Engineer: The target is an ArsR family transcriptional regulator from the Terrabacteria group, with this sequence: MLVAMTSQIDQVESLEERLEQPEPSDMRADVVFAALSDPLRITIVQRLMSEGDDAFRSCTWVGIDRPKSTLTHHFRVLREAGIIEQRRYGTERRSRVRVDDLAARFPGLLDMVLAAPLD

The starting binder is a nanobody (VHH): EVKLVESGGGLVQPGGSLRLSCAASGFTFKFYVMGWYRQTPGKQRDLVADILLSGNTKYGDSVKGRFTISRDNTKNTVYLQMNSLKPEDTAVYYCAAHNYFKPDKPYWGQGTQVTVSS

Backbone model:
């Protein structure tokens, strides 16, 4: 009797593992505002949105000249607040802004961040 | 290829209404600020209305209270409801798509004529 499990189905979507992040209903306004009170984190969000697409981008692509440990901290603050999502892609982490979740949870917030002058 | 296709223009009497539509393709619609601009011969294009990613809106002073911009991200379409039309609203109306970081390089439609005349 051949086992019914001999069928191999389609390639599993995504080999990337999503890093821990809050559900939209668990995002807290005070945590989000605190995460955005730093001009470097505002710059990170603006850079991640700059091409106007859904792409996940590496820290190197964002192109901020700071120590790796400092950048890792800033990306973690953004992820734990719920502003970005990150996935492990091979040996690197890639990030994108949670646009739909932020628009639903905090209407108007992302538009303010994208328009913010950083001088 | 980016495409913006306007429809809904035409001839209408003063005090009348029109609804413009703009169907978009070739870019990630929900990440763009969408807008309507209008142009009369010999003048620059003037902002009529913008609608941001969040749905927040901005209007030109001459159309506030009369025009309403809206968007449907599931249909990649932006709308302009024009009420209480006046002869001075006569223009070619253009759909536009803007990236926040490339404000000098919007995508444009071909325009639709709106004529308000008795």
């Amino acid at each position: 009797m051949l086992v019914a499990m001999t069928s191999q189905i389609d390639q599993v979507e995504s080999l990337e593992e999503r890093l821990e992040q809050p559900e939209p209903s668990d995002m807290r306004a005070d945590v989000v505002f605190a995460a955005l009170s730093d001009p470097l984190r505002i710059t990170i969000v603006q850079r991640l949105m700059s091409e106007g697409d859904d792409a996940f981008r590496s820290c190197t692509w964002v192109g901020i000249d700071r120590p790796k440990s400092t950048l890792t901290h800033h990306f973690r603050v953004l992820r734990e607040a719920g502003i970005i999502e990150q996935r492990r892609y091979g040996t690197e982490r890639r990030s994108r802004v949670r646009v739909d979740d932020l628009a639903a949870r905090f209407p108007g917030l992302l538009d303010m961040v994208l328009a913010a002058p950083l001088d | 290829e980016v495409k913006l296709v306007e429809s809904g223009g035409g001839l209408v009497q003063p005090g009348g209404s029109l609804r413009l539509s703009c169907a978009a393709s070739g870019f990630t619609f929900k990440f763009y600020v969408m807008g309507w601009y209008r142009q009369t011969p010999g003048k620059q294009r003037d902002l009529v209305a913008d609608i941001l990613l969040s749905g927040n809106t901005k209007y030109g002073d001459s159309v506030k209270g009369r025009f309403t911009i809206s968007r449907d991200n599931t249909k990649n379409t932006v709308y302009l409801q024009m009420n209480s039309l006046k002869p001075e609203d006569t223009a070619v109306y253009y759909c536009a798509a803007h990236n926040y970081f490339k404000p000098d390089k919007p995508y444009w439609g071909q325009g639709t004529q709106v004529t308000v005349s008795s």

How does it sit on the target?

Analyst: Every structure and binding effect here is inferred by computation, and none is measured. Numbering runs sequentially along each chain, with no antibody scheme.

In the binder's CDR1, F31 rests against target M49, V99 and the loop residues G52, D53 and D54. Binder Y32 also meets G52, and K30 forms a salt bridge with target D100. In CDR2, L52 lies against target D111, a helix residue that takes hydrogen bonds from binder L53 and S54. In CDR3, N99 bonds to the backbone of target S50, Y100 bonds to D111 and touches target L114, F101 covers target Q46, M49, S50 and L114, and K102 pairs with target E51.

Engineer: With that as the current lead, what does F31T/L52R do?

Analyst: It ranks about the same and is not kept. The smaller T31 gives up target D53, D54 and V99 but bonds to the G52 backbone, while binder T28 and K30 pick up contacts on that loop. R52 still touches target D111, though CDR2 loses its backbone bonds there. The gains and losses may cancel.

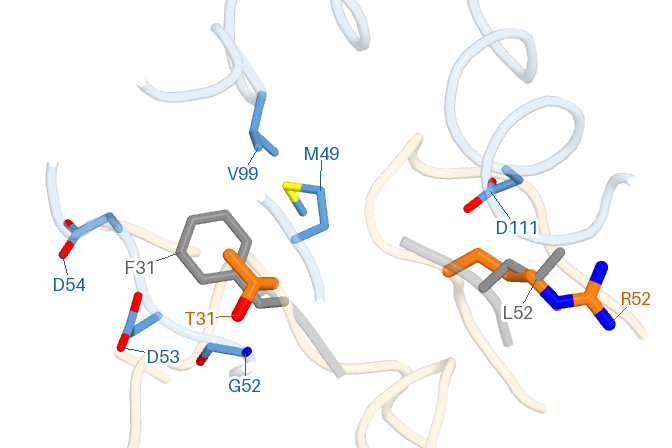
F31T/L52R is shown with old side chains in gray, new ones in orange, and target M49, G52, D53, D54, V99 and D111 in blue. In every panel, a dashed line is a polar contact in that particular model; the text goes by what most predictions agree on, which may be fewer bonds.

Engineer: How about Y32T/N56S?

Analyst: Predicted affinity decreases. The mutant removes the ring that lies on target G52 and shortens a CDR2 residue that only grazes target G108. Losing the ring may be the cost, but the mutant has no reliable placement to confirm that.

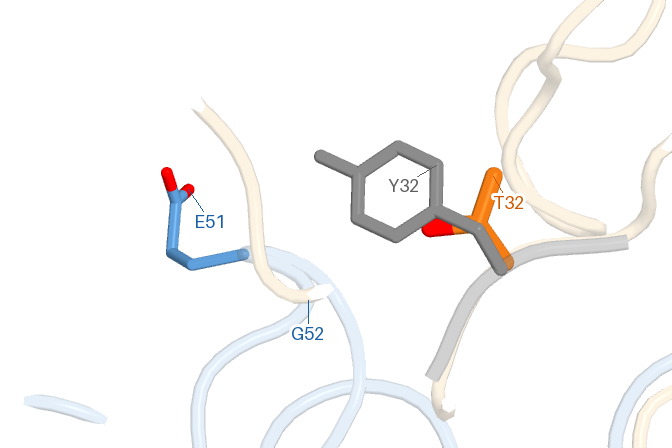
Y32T is shown beside target E51 and G52.

Engineer: And Y32Q/N99I?

Analyst: This mutant ranks lower than the current lead. The Y32 ring goes again, and isoleucine's side chain cannot make the hydrogen bond that N99 offers target S50. Its new contacts are uncertain, and either replacement could be responsible.

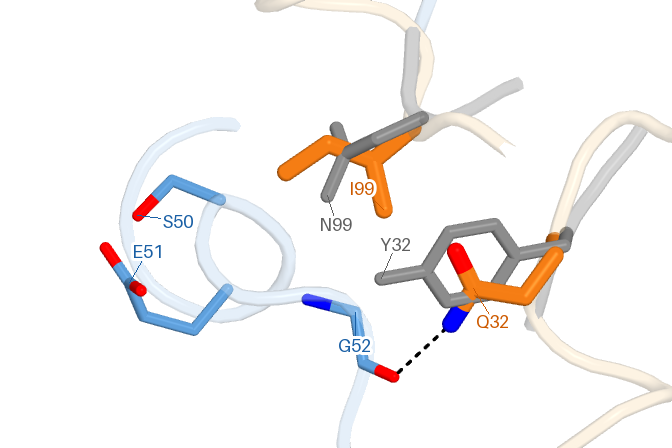
Y32Q/N99I appears with target S50, E51 and G52.

Engineer: What happens with Y100F/F101L in CDR3?

Analyst: Computed binding goes down. F100 lacks the hydroxyl available for bonding to target D111, and L101 offers less surface than the ring lying across target Q46, M49, S50 and L114. Either loss is a plausible cause, but the modelled arrangement is too doubtful to decide.

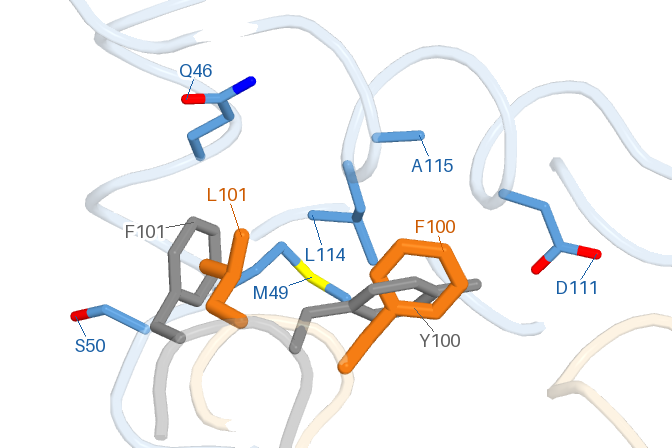
Y100F/F101L is drawn with target Q46, M49, S50, D111, L114 and A115.

Engineer: Where does T28A/L52Y land?

Analyst: It is disfavored by the calculation. T28 in CDR1 only brushes the target's G52 to D54 loop, whereas binder L52 sits against target D111. A tyrosine ring might fit poorly there, although no dependable structure shows it.

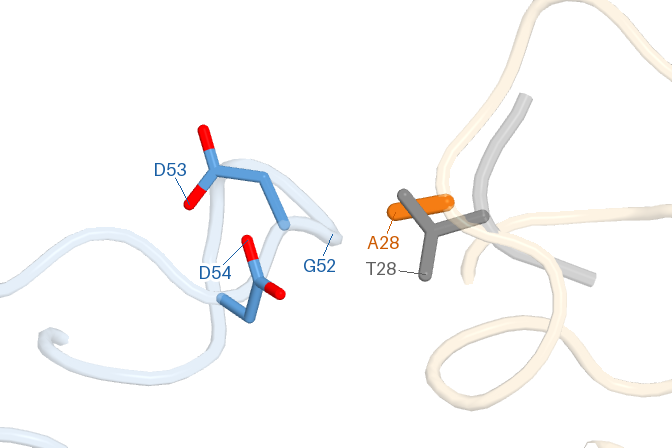
T28A is shown near target G52, D53 and D54.

Engineer: What about F31W/N99R?

Analyst: Predicted affinity is essentially unchanged, so the current lead stays. W31 keeps the phenylalanine's contacts and adds a hydrogen bond to target D54. R99 forms a salt bridge with target E51, but binder K102 loses its own, and F101 leaves target M49. The arginine may simply take over an acid that already has a partner.

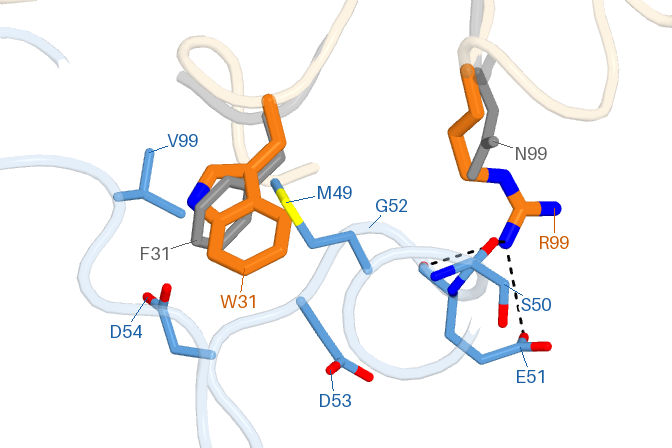
F31W/N99R appears with target M49 through D54 and V99.

Engineer: How does T28N/Y100N fare?

Analyst: It is inferior by the score. Binder T28 is peripheral, but Y100 spans target D111 and L114, and a short, polar asparagine probably cannot cover that leucine. This is an inference from the old contacts, since the new ones are unresolved.

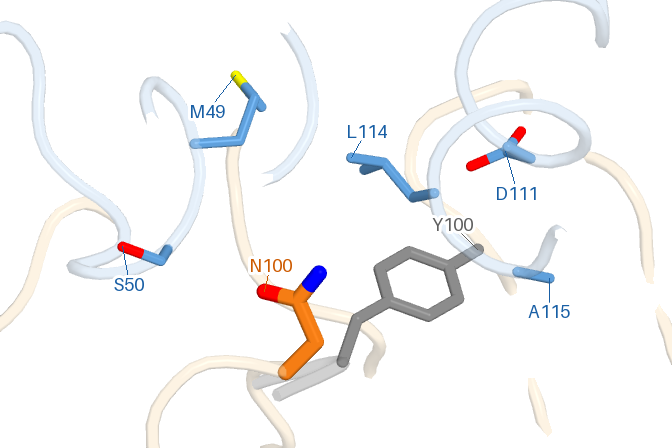
Y100N is laid onto the earlier design's pose, with target M49, S50, D111, L114 and A115.

Engineer: And F31I/S54T?

Analyst: The mutant ranks lower, with no trustworthy binding geometry. Isoleucine replaces the ring that reaches across the target's acidic loop, and threonine adds a methyl group where binder S54 bonds to target D111. Crowding in that CDR2 turn is possible, but the two effects are not separated.

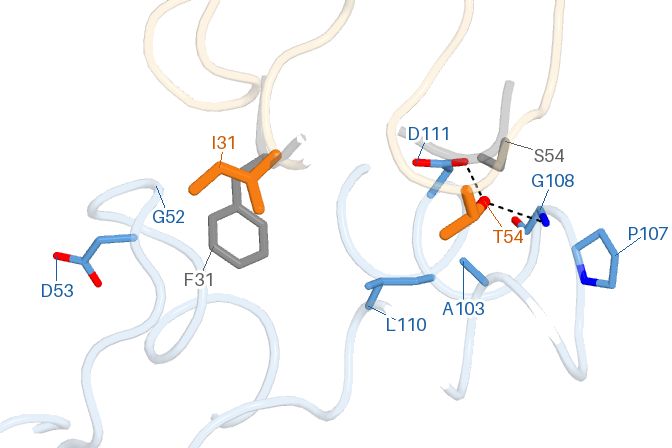
F31I/S54T is drawn with target G52, D53, A103, P107, G108, L110 and D111.

Engineer: What comes of L53D/F101Y?

Analyst: Predicted affinity decreases. Binder L53 bonds through its backbone to target D111, so an aspartate there could bring like charges together. Y101 adds a hydroxyl near the nonpolar target residues M49 and L114. Both explanations are tentative, because the mutant cannot be placed reliably.

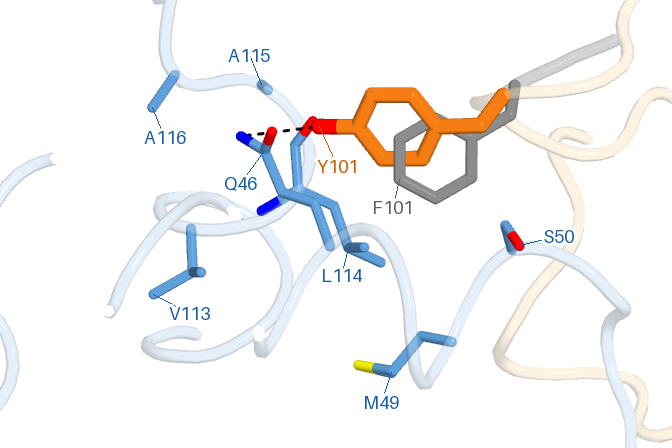
F101Y is shown with target Q46, M49, S50 and V113 through A116.

Engineer: How does F31I/L53I compare?

Analyst: It ranks level with the current lead and is not carried forward. I31 holds target M49, G52, D53 and V99, and I53 keeps the backbone bond to target D111. Binder T28 and Y100 gain contacts, while N99 and K102 lose their polar links. Since isoleucine is tolerated at binder position 31 here, suspicion in F31I/S54T shifts toward the threonine.

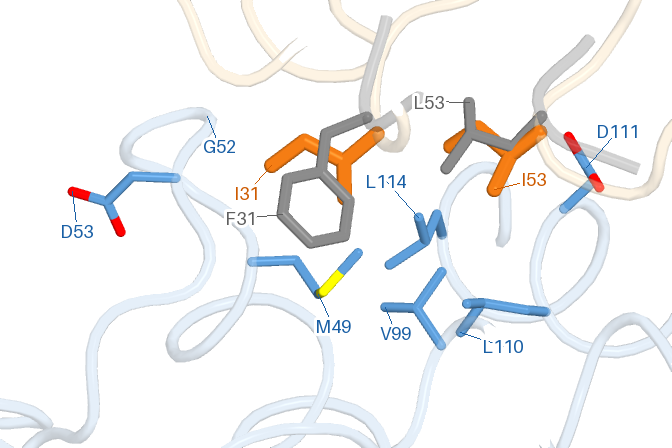
F31I/L53I appears with target M49, G52, D53, V99, L110, D111 and L114.

Engineer: What does L52K/S54A do?

Analyst: Computed binding goes up, and this mutant becomes the current lead. A54 gives up serine's side-chain bond to target D111 but nestles against G108 and D111, making a backbone-to-backbone hydrogen bond with G108. The backbones of binder G55 and N56 now bond to D111 as well. Binder Y100 loses its D111 bond and engages the backbone of target A115.

The small alanine seems to let the turn wrap around the aspartate. K52 touches D111 as leucine does, and its positive charge may suit that acid, though no salt bridge appears. Neither replacement can take the credit alone.

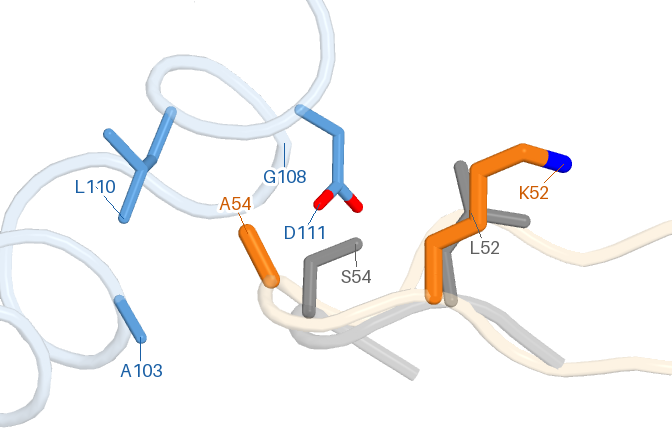
L52K/S54A is shown with target A103, G108, L110 and D111.

Engineer: From that design, what about K52Y/Y100K?

Analyst: It ranks far lower. Target D111 loses the neighboring K52, and a flexible, charged chain replaces the ring on target L114 and A115. Lysine seems a poor match for that nonpolar patch, though the new contacts cannot be read with confidence.

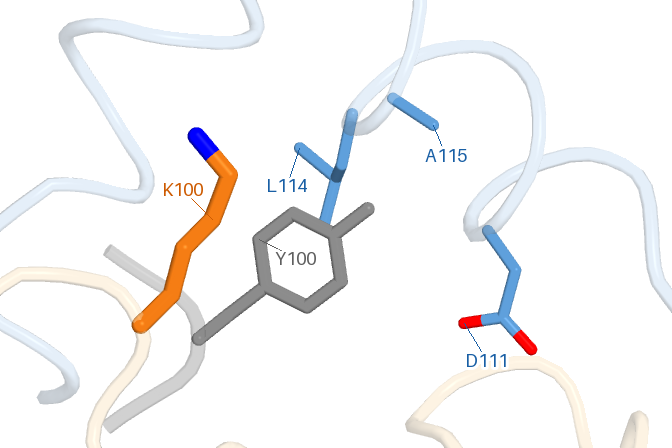
Y100K is laid onto the earlier design's pose, beside target D111, L114 and A115.

Engineer: And L53F/G55Y?

Analyst: Computed binding goes down sharply. In the current lead, both positions bond to target D111 through their backbones. Glycine permits backbone angles that other residues resist, so replacing it and adding two rings may distort the turn. No convincing complex emerges to test that idea.

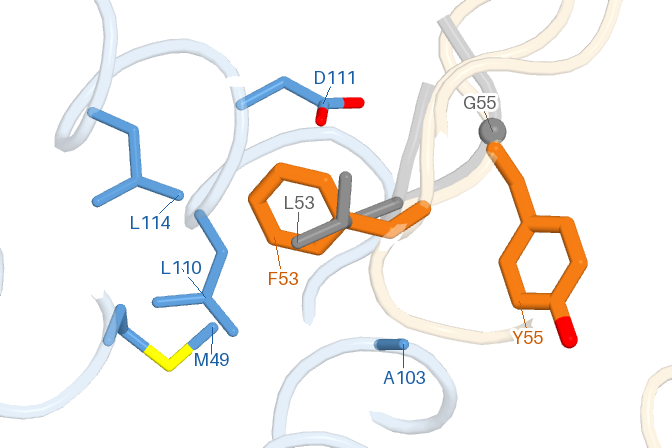
L53F/G55Y is drawn with target M49, A103, L110, D111 and L114.

Engineer: Where does Y100R/F101Y land?

Analyst: The calculation strongly disfavors it and leaves its placement unsettled. R100 puts a charge where tyrosine covers target L114 and A115, and Y101 again adds a hydroxyl near target M49. The pair may be too polar for this surface.

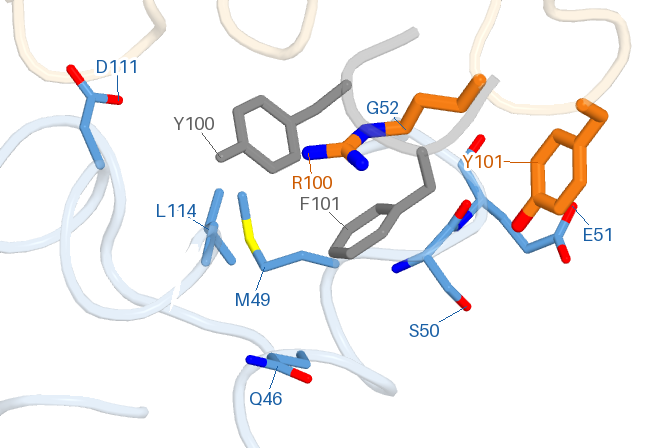
Y100R/F101Y is laid onto the earlier design's pose, with target Q46, M49 through G52, D111 and L114.

Engineer: What happens with F31Y/N99L?

Analyst: Predicted affinity increases greatly, making this the current lead. Y31 keeps the ring's contacts with target M49, G52, D53, D54 and V99, and adds hydrogen bonds to the D53 backbone and to D54. Binder position 99 only skims the target before and after, while F101 loses contact with target M49 and S50. The new hydroxyl is the most visible explanation, but a contribution from L99 cannot be excluded.

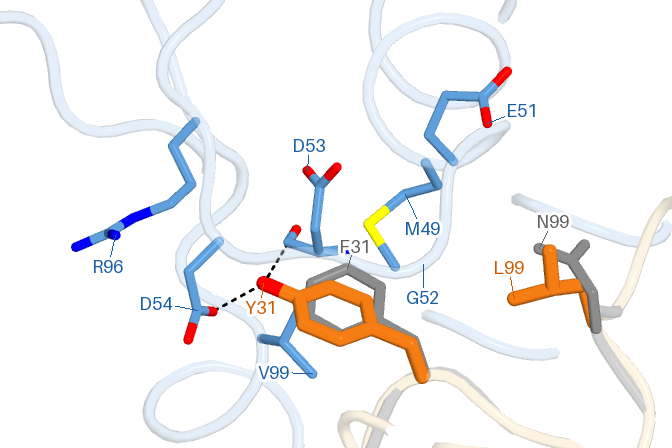
F31Y/N99L appears with target M49, E51 through D54, R96 and V99.

Engineer: How does K52R/Y100L fare?

Analyst: It is far inferior by the score. R52 still touches target D111, and L100 still meets target L114 and A115, though without the bond to the A115 backbone. Elsewhere, binder A54 loses its packing against target G108 and D111, along with its backbone bond to G108. Seemingly conservative replacements may thus keep their own partners while unseating the CDR2 turn.

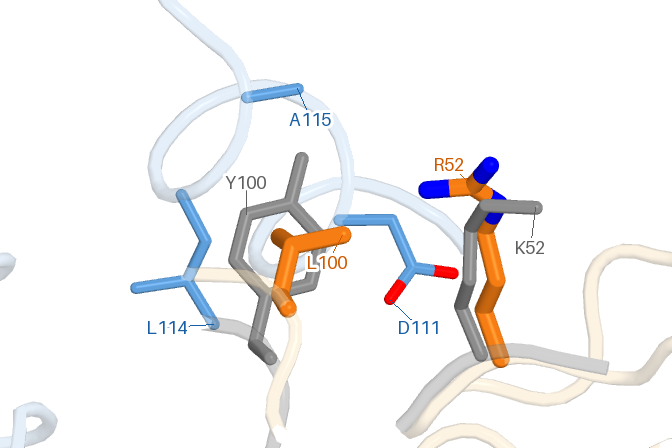
K52R/Y100L is shown with target D111, L114 and A115.

Engineer: What about Y100F/P106I?

Analyst: This mutant ranks higher and becomes the current lead. F100 stays on target L114 and A115 without the hydrogen bond, so the hydroxyl looks dispensable here, and binder F101 regains target M49. Position 106 in CDR3 has no stable target contact as either proline or isoleucine, so any effect it has is probably indirect. The contacts do not fully explain the gain. The result does hint that F101L is the liability in Y100F/F101L, although that mutant has a different background.

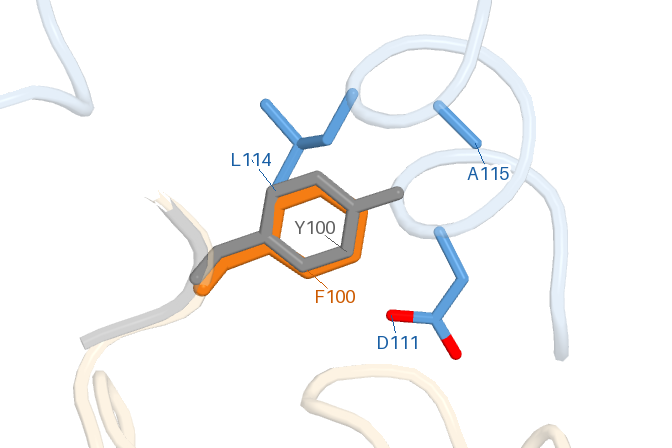
Y100F is drawn beside target D111, L114 and A115.

Engineer: Which design is best overall?

Analyst: The one carrying F31Y/L52K/S54A/N99L/Y100F/P106I. It ranks far higher than the start, and its predicted interface is moderately confident. Its sequence is: EVKLVESGGGLVQPGGSLRLSCAASGFTFKYYVMGWYRQTPGKQRDLVADIKLAGNTKYGDSVKGRFTISRDNTKNTVYLQMNSLKPEDTAVYYCAAHLFFKPDKIYWGQGTQVTVSS

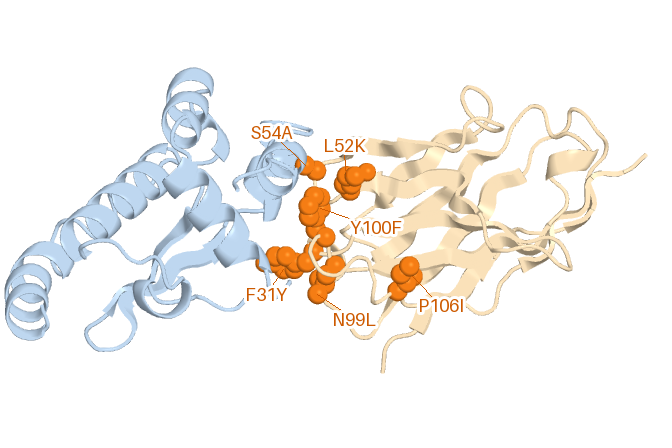
The whole final complex has the target in pale blue, the binder in pale orange, and side chains that differ from the start as orange spheres.

Engineer: What does this target want from a binder?

Analyst: The predictions favor three anchors. The first is a side chain at binder position 31 that covers target M49 and V99 and bonds to the acidic loop. Tyrosine does both in the best design, while threonine, tryptophan and isoleucine appear in mutants that at best break even. Binder K30 adds salt bridges to target D54 and D100, and K102 adds one to target E51.

The second is a compact CDR2 turn whose backbone, from binder positions 53 to 56, surrounds target D111. The favored version has lysine at 52, an aliphatic residue at 53, alanine at 54 against target G108, and glycine at 55.

The third is a pair of nonpolar rings in CDR3, with F100 on target L114 and A115, and F101 on target Q46, M49 and L114. Binder L99 and I106 accompany gains without a clear interface role.

The calculation disfavors mutants that put rings or an acid into the CDR2 turn, remove binder Y32, make position 100 nonaromatic, or replace F101. Because the replacements all come in pairs, these are predicted trends, and the share of any single residue remains uncertain.